# A minibinder against proteasome subunit beta, substitution by substitution

The starting design was an 82-residue helical minibinder, modelled with its second and third helices lying against its target, proteasome subunit beta from Enterobacterales.

Target sequence: MTTVAWDGKTLASDTQASTGDVVCSRNEQKIYTAPSSGWEVYGDKILAIGCSGDCGAEMELQDLMANGMTYATEFLPTFGFSAIAIIGAGRAYVISKKEGDTRANISLQVEPYAIGSGGLIARTAMRCGKDAREAVQVAIEMDCYSGGNVDSFTIDQPAFIIVRKD

Starting binder sequence: NPFADLRNRFLDDDDEEDREEREELLLVLLALVLIFGDPDEEFKKRIRKAYRAYQRAEFRGDEEEARRSFEELIDLLEEYEQ

Predicted structure:
Amino acid sequence: MTTVAWDGKTLASDTQASTGDVVCSRNEQKIYTAPSSGWEVYGDKILAIGCSGDCGAEMELQDLMANGMTYATEFLPTFGFSAIAIIGAGRAYVISKKEGDTRANISLQVEPYAIGSGGLIARTAMRCGKDAREAVQVAIEMDCYSGGNVDSFTIDQPAFIIVRKD
Amino acid sequence: NPFADLRNRFLDDDDEEDREEREELLLVLLALVLIFGDPDEEFKKRIRKAYRAYQRAEFRGDEEEARRSFEELIDLLEEYEQ
Repeated sequence: MTTVAWDGKTLASDTQASTGDVVCSRNEQKIYTAPSSGWEVYGDKILAIGCSGDCGAEMELQDLMANGMTYATEFLPTFGFSAIAIIGAGRAYVISKKEGDTRANISLQVEPYAIGSGGLIARTAMRCGKDAREAVQVAIEMDCYSGGNVDSFTIDQPAFIIVRKD
Repeated sequence: NPFADLRNRFLDDDDEEDREEREELLLVLLALVLIFGDPDEEFKKRIRKAYRAYQRAEFRGDEEEARRSFEELIDLLEEYEQ
């Protein structure tokens, strides 16, 4: 019930939270930037993440990255999720775990990618030349489980900040 | 005629793997129309309304409404191509 898109430079997301057919928020944070203490996956510093899936999974993921995450890192079995974790320009990890599993699949992604209920829509838009923000906007227009505004994190900005456009 | 093929595959095939493929193809075609077709705002509203009806029907397990909404989406794609 989320759209997160990565075009190689910008990570973007919607801001809608839903439980089934009920919209719970149109101002939900889905993109998180690394604290000064840092995040690591496979020894790479992570600049930002965008998350889709069960509530609370993003906090567990952040805690594990703070300690240095590998393929052997164990998660609680409670949550299923997908995440895009930004390493740098054109480089991200796609991290996914099914509910019930204690280990996540972590793979390097070097092409534009998107996750969540609007992920296929956003991937299609990016393959058609849209950037990540535009791709999320297309997904918001089609996917009833994505909505609100578009938040983004862009590598080339002098200060890594989340930009929200109302 | 890809629209006739898509309609027939959805209505006649019970295989879950084929259903996912049909849904992906439908979604790609709808996104392409929205991105490249430059439809007017009224046509966009019709597409979005029908697609949202389809999503809700699938979520609720309402197969009759899901089929109706899927048929409407195919009809819109065929109308647009003309």

Binder helix 2 made mostly nonpolar contacts, covering target L120, I121, T124, A125, C128 and M142, all in helices. Helix 3 ran past target E141 and M142 to the loops carrying G20, D21, D143, C144 and Y145. There, binder Q55 formed hydrogen bonds, and binder R56 made a salt bridge with target D21.

All structures and binding effects described here were predicted by computation, not measured in a laboratory. Each variant was made from, and compared with, the best design so far, called the reference.

## Y51E and F59E

Two aromatic residues of helix 3 became glutamate: Y51, which rested on target M142, and F59, which lay against target G20 and Y145. The prediction was a worse binder.

The variant could not be placed confidently on the target and was dropped. Exchanging broad rings for negative charges probably removed useful packing on a surface that already carried acidic groups.

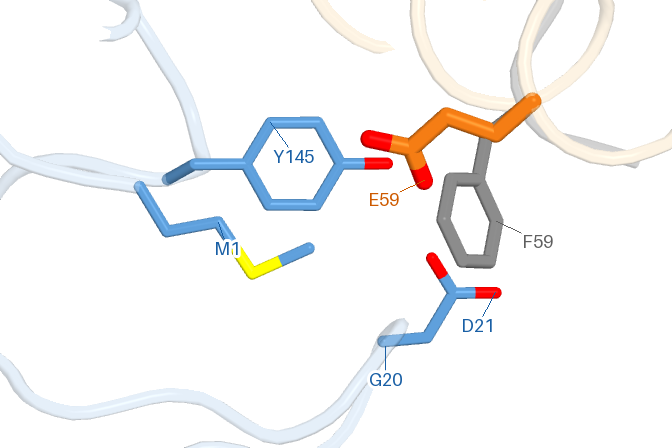
F59E, with the variant laid onto the earlier design's pose, showing the old side chain in gray, the new one in orange, and target M1, G20, D21 and Y145 in blue. Throughout, dashed lines are the polar contacts of just the one model drawn; the text counts only contacts that most of the models share.

## L30A, L32I and Q55E

On helix 2, L30 touched target M142 and L32 grazed C128. On helix 3, Q55 hydrogen-bonded to target D143 and the C144 backbone. With L30A, L32I and Q55E, predicted affinity stayed about level with the reference, which was retained.

A30 had no steady contact, while binder Y51 gained one with target I121. E55 kept the backbone bond but brought a negative charge near target D143. These changes may have been small or may have offset one another.

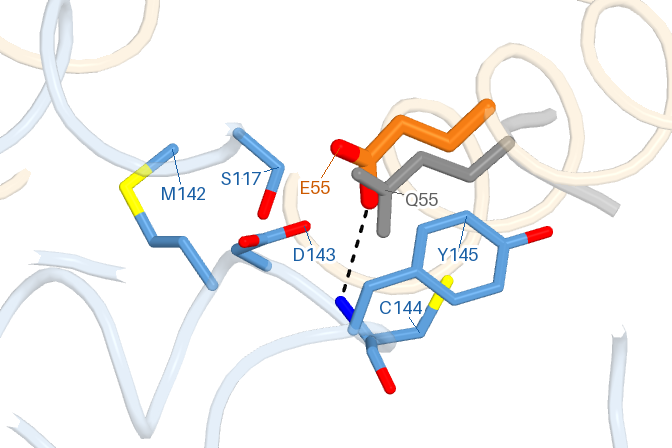
Q55E beside target S117, M142, D143, C144 and Y145.

## L34K, R52D and F59K

Lysines replaced helix 2's L34, which touched target M142, and helix 3's F59, which touched G20 and Y145. Aspartate replaced R52, which lay on target C144. The combination was computed to be unfavorable for binding.

No reliable pose emerged, and the reference stood. Burying a charge against methionine is costly, making L34K a plausible cause, though either of the other substitutions could have contributed.

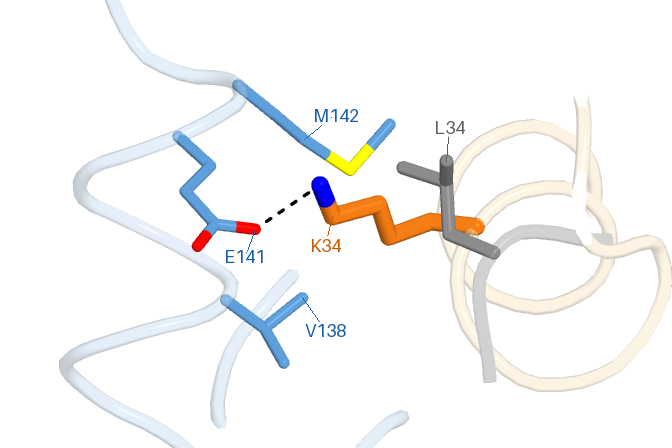
L34K near target V138, E141 and M142.

## A4S and I35V

A4, in helix 1 and without steady target contact, became serine. I35, on helix 2 against target A125 and C128, became valine. The prediction was essentially no change in binding, and neither substitution was kept.

V35 held target A125 and exchanged C128 for K130 and V138. A smaller branched hydrophobic residue apparently found comparable packing.

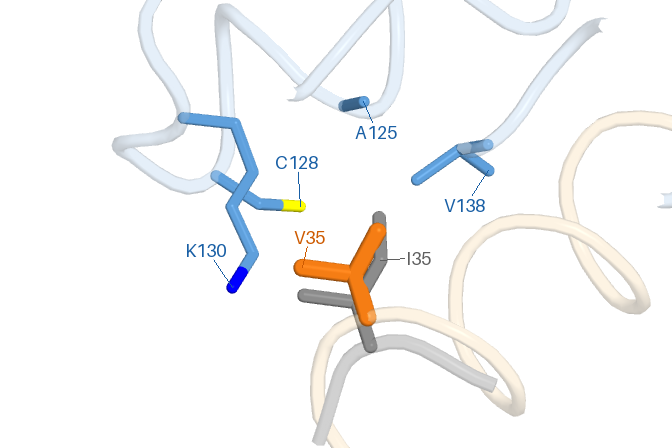
I35V among target A125, C128, K130 and V138.

## R48Y, R52Y and R60Q

Three helix 3 arginines were replaced: R48 lay against target E141, R52 against target C144, and R60 just brushed target D21. The variant's predicted affinity sank below the reference, and it was discarded.

Its placement on the target was uncertain. Losing positive charge near these acidic surfaces may have mattered, as may fitting rigid rings where flexible chains had been.

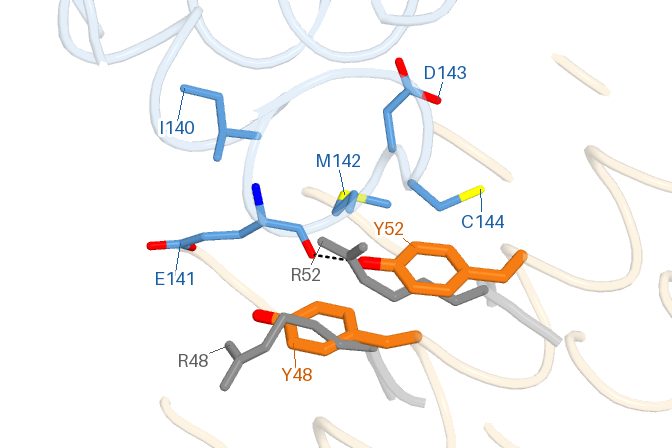
R52Y and R48Y alongside target I140, E141, M142, D143 and C144.

## I35V and F59A

I35, which met target A125 and C128, again became valine, while F59, over target G20 and Y145, was trimmed to alanine. The pair had no appreciable modelled effect on binding, so the reference remained.

V35 repacked as before, and A59 scarcely reached target Y145. The ring at binder position 59 thus seemed dispensable, suggesting that the earlier losses involving this position came from added charge or the accompanying substitutions.

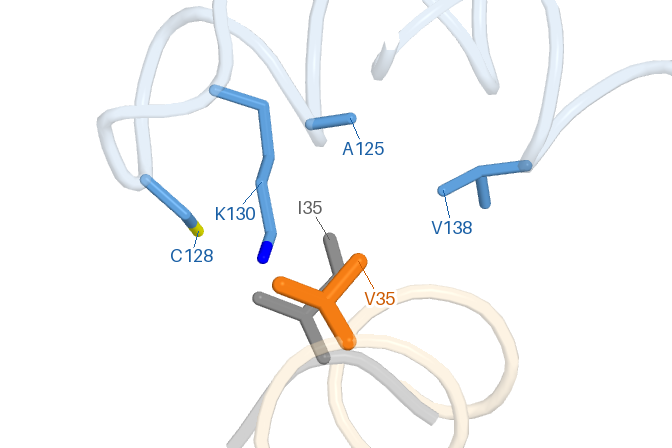
I35V with target A125, C128, K130 and V138.

## E23F and R52H

E23, on helix 2 with no lasting target contact, became phenylalanine, and R52, against target C144, became histidine. The prediction was a better binder, and this variant became the reference.

H52 still rested on target C144, and F23 found no steady partner. The contacts did not explain the gain or reveal which substitution supplied it.

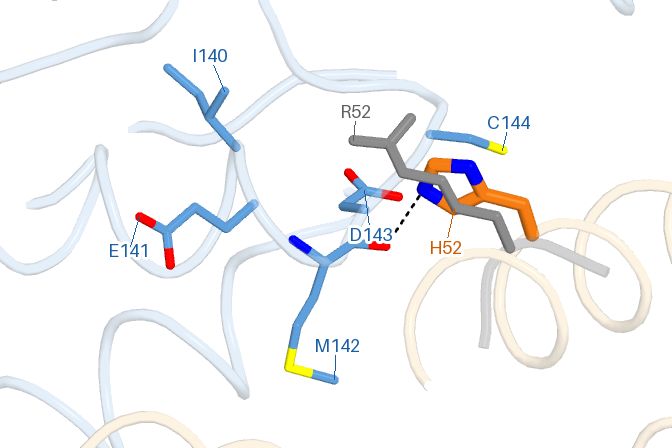
R52H beside target I140, E141, M142, D143 and C144.

## E24Y, A31N and R48K

On helix 2, E24 touched target L120 and A31 touched target T124; on helix 3, R48 met target E141. With tyrosine, asparagine and lysine in their respective places, expected affinity fell below the reference.

The variant had no dependable pose and was set aside. One possibility is that N31 put an amide into a largely nonpolar patch without satisfying its hydrogen bonds.

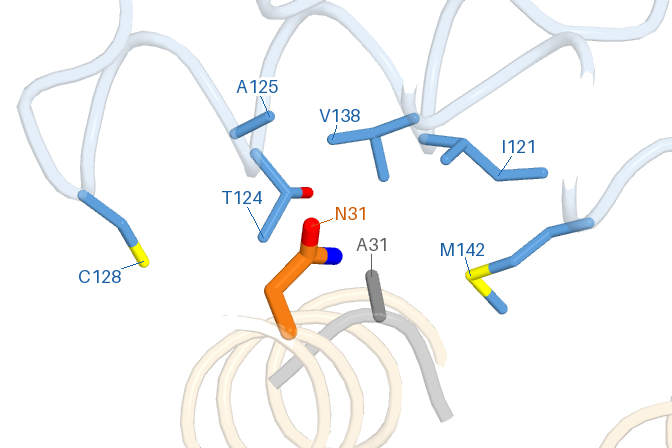
A31N facing target I121, T124, A125, C128, V138 and M142.

## A31V, F36W and F59L

On helix 2, A31, against target T124, became valine, and F36, against target C128, became tryptophan. F59, then touching target G20, became leucine. Together they were predicted to be strongly favorable for binding, and all were carried forward.

V31 reached target I121 and M142 as well as T124. W36 stayed on target C128, and L59 met G20, D21 and Y145. Nearby packing shifted too: binder L27 gained target I121 and M142, while binder L34 lost M142. Valine plausibly filled space that alanine had left empty, although its contribution was not isolated.

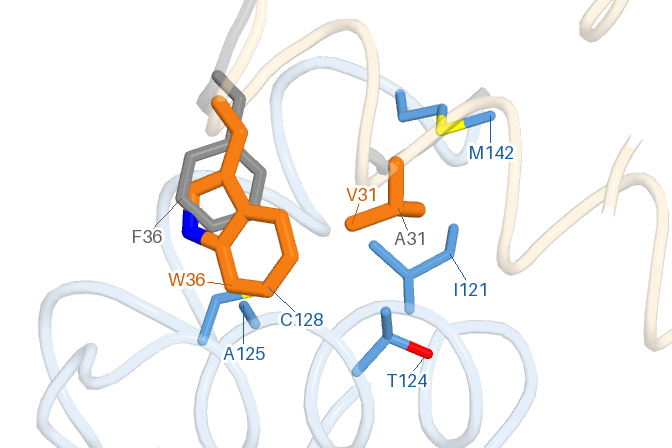
A31V and F36W against target I121, T124, A125, C128 and M142.

## L27S

L27, on helix 2 against target L120, I121 and M142, was changed to serine alone. The computed result was a better binder, which became the reference.

S27 only skimmed target L120 and M142, but binder Y51 gained packing on target I121, and H52 gained a hydrogen bond to the target's E141 backbone. Removing bulk may have let helix 3 settle more closely. A side chain can make contacts of its own while hindering better ones elsewhere.

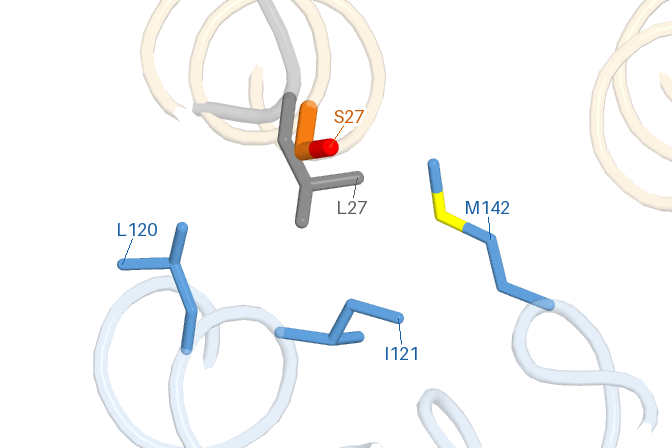
L27S near target L120, I121 and M142.

## V31A, Y51F and L59M

V31, nestled among target I121, T124, A125 and M142, reverted to alanine. Y51, on target I121 and M142, lost its hydroxyl, and L59, on target G20 and Y145, became methionine. Predicted affinity dropped below the reference, which was kept.

A31 retained only target T124, F51 retained only M142, and M59 met target M1 and Y145. Binder H52 also lost its bond to the target's E141 backbone. The thinner packing fitted the idea that valine filled useful space, though Y51F could also have cost something.

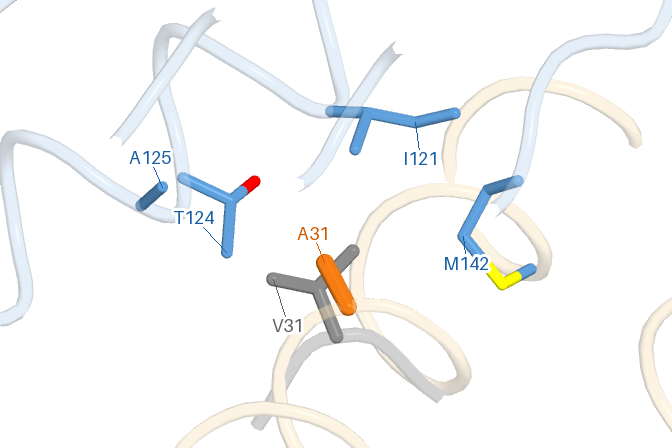
V31A opposite target I121, T124, A125 and M142.

## W36L and L59M

Leucine replaced W36, which lay on target C128, and methionine replaced L59, which touched target G20 and Y145. The modelled effect on binding was neutral, and the reference was unchanged.

L36 still covered target C128, M59 touched target M1 and Y145, and binder L32 picked up target T124. Both substituted positions appeared to accept different hydrophobic shapes, making L59M a less likely cause of the preceding loss.

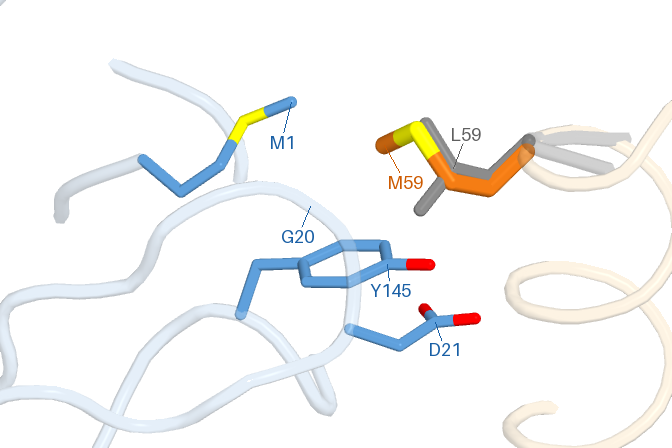
L59M beside target M1, G20, D21 and Y145.

## P2I, I35V and I47L

P2 in helix 1 and I47 in helix 3, neither in steady target contact, became isoleucine and leucine. I35, against target A125, C128 and K130, became valine. The prediction was a much worse binder, and it was not kept.

V35 held only target K130, while L47 moved onto M142. Binder V31 lost target M142, and W36 lost C128. Since I35V had been tolerated earlier, L47 may have displaced helix 2, or valine may have suited this reference less well. An effect of P2I could not be excluded.

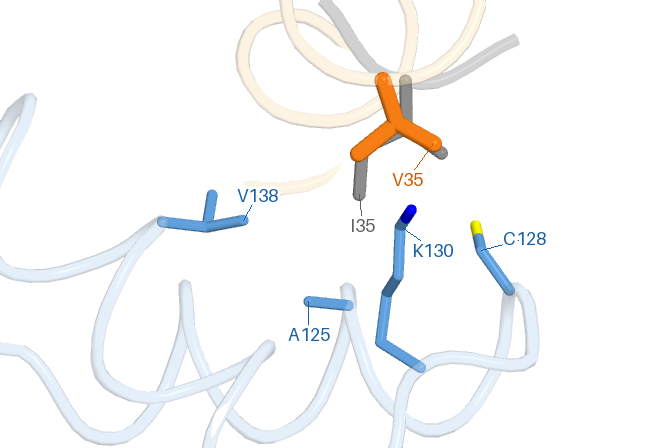
I35V next to target A125, C128, K130 and V138.

## Y51F and E71V

Y51, against target I121 and M142, became phenylalanine, and E71, in helix 4 without steady target contact, became valine. The variant's computed affinity fell below the reference, so both substitutions were dropped.

F51 kept the same partners and V71 gained none, leaving the loss unexplained by contacts. Both variants containing Y51F had fared worse, hinting that the hydroxyl mattered, but neither tested it alone.

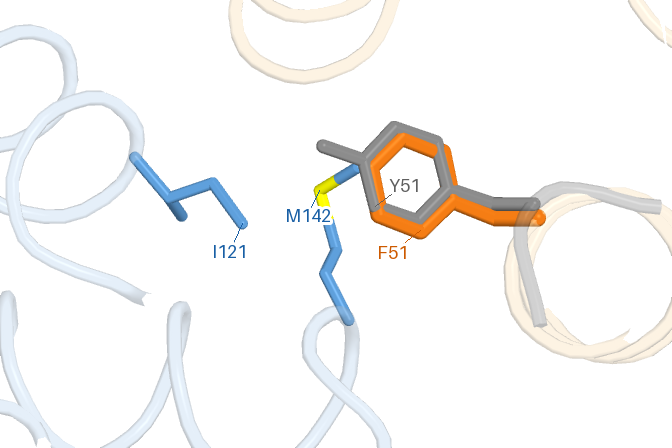
Y51F against target I121 and M142.

## L34Q and R60Y

L34, which lay on target M142 in this reference, became glutamine, and R60, at the fringe of target D21, became tyrosine. The pair was predicted to be strongly unfavorable for binding, and the reference stood.

Both new residues kept those contacts, but binder H52 lost its bonds to the target's E141 and M142 backbone, and V28 left target L120. New salt bridges, from binder K44 to target E141 and binder R56 to target D21, apparently did not compensate. A polar amide against M142 may have disturbed how both helices sat.

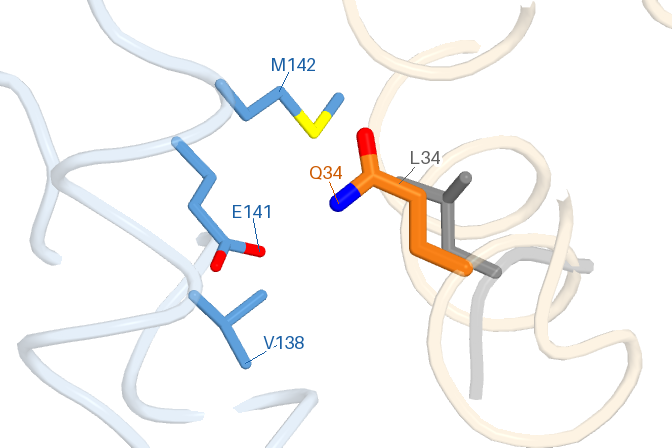
L34Q beside target V138, E141 and M142.

## E24I, H52W and L59W

E24, on target L120, became isoleucine. Tryptophans replaced H52, which hydrogen-bonded to the target's E141 and M142 backbone, and L59, which lay on target G20 and Y145. Predicted affinity sank far below the reference, and the variant was discarded.

I24 kept its contact, but W52 lost the E141 bond, and W59 only grazed target M1 and Y145. Binder V28, V31 and I35 lost target L120, M142 and C128, respectively. The large rings may have shifted the binder enough to loosen helix 2.

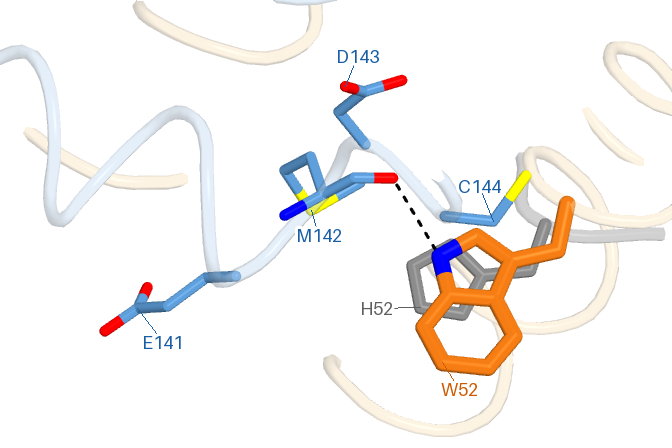
H52W alongside target E141, M142, D143 and C144.

## The final design and what the target favored

The best design overall was the L27S variant, carrying E23F, L27S, A31V, F36W, R52H and F59L. It was predicted to bind far better than the starting design, with a confidently modelled interface.

Final binder sequence: NPFADLRNRFLDDDDEEDREERFELLSVLLVLVLIWGDPDEEFKKRIRKAYHAYQRAELRGDEEEARRSFEELIDLLEEYEQ

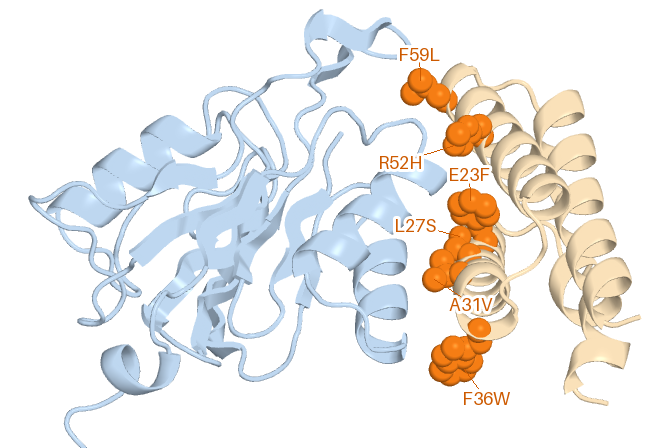
The whole final complex, with the target in pale blue, the binder in pale orange, and side chains that differ from the start as orange spheres.

On binder helix 2, the predictions favored a closely fitted nonpolar face over target I121, T124, A125, C128 and M142: valine at 31, leucine at 34, isoleucine at 35, and a hydrophobic residue such as tryptophan or leucine at 36. At position 27 they preferred small serine to leucine, the only preference established by a lone substitution.

On helix 3, they favored tyrosine at 51 over target I121 and M142, and histidine at 52, where it could hydrogen-bond to the target backbone. Glutamine at 55 bonded to the target loop from D143 to Y145, although glutamate was tolerated in one combination. Position 59 accepted several nonpolar side chains, with leucine retained.

The predictions disfavored combinations that put polar or charged residues at binder positions 31 or 34, charges at 51 or 59, phenylalanine at 51, aspartate or large rings at 52, tryptophan at 59, or leucine at 47. Overall, they favored side chains sized to let both helices rest around target M142 together.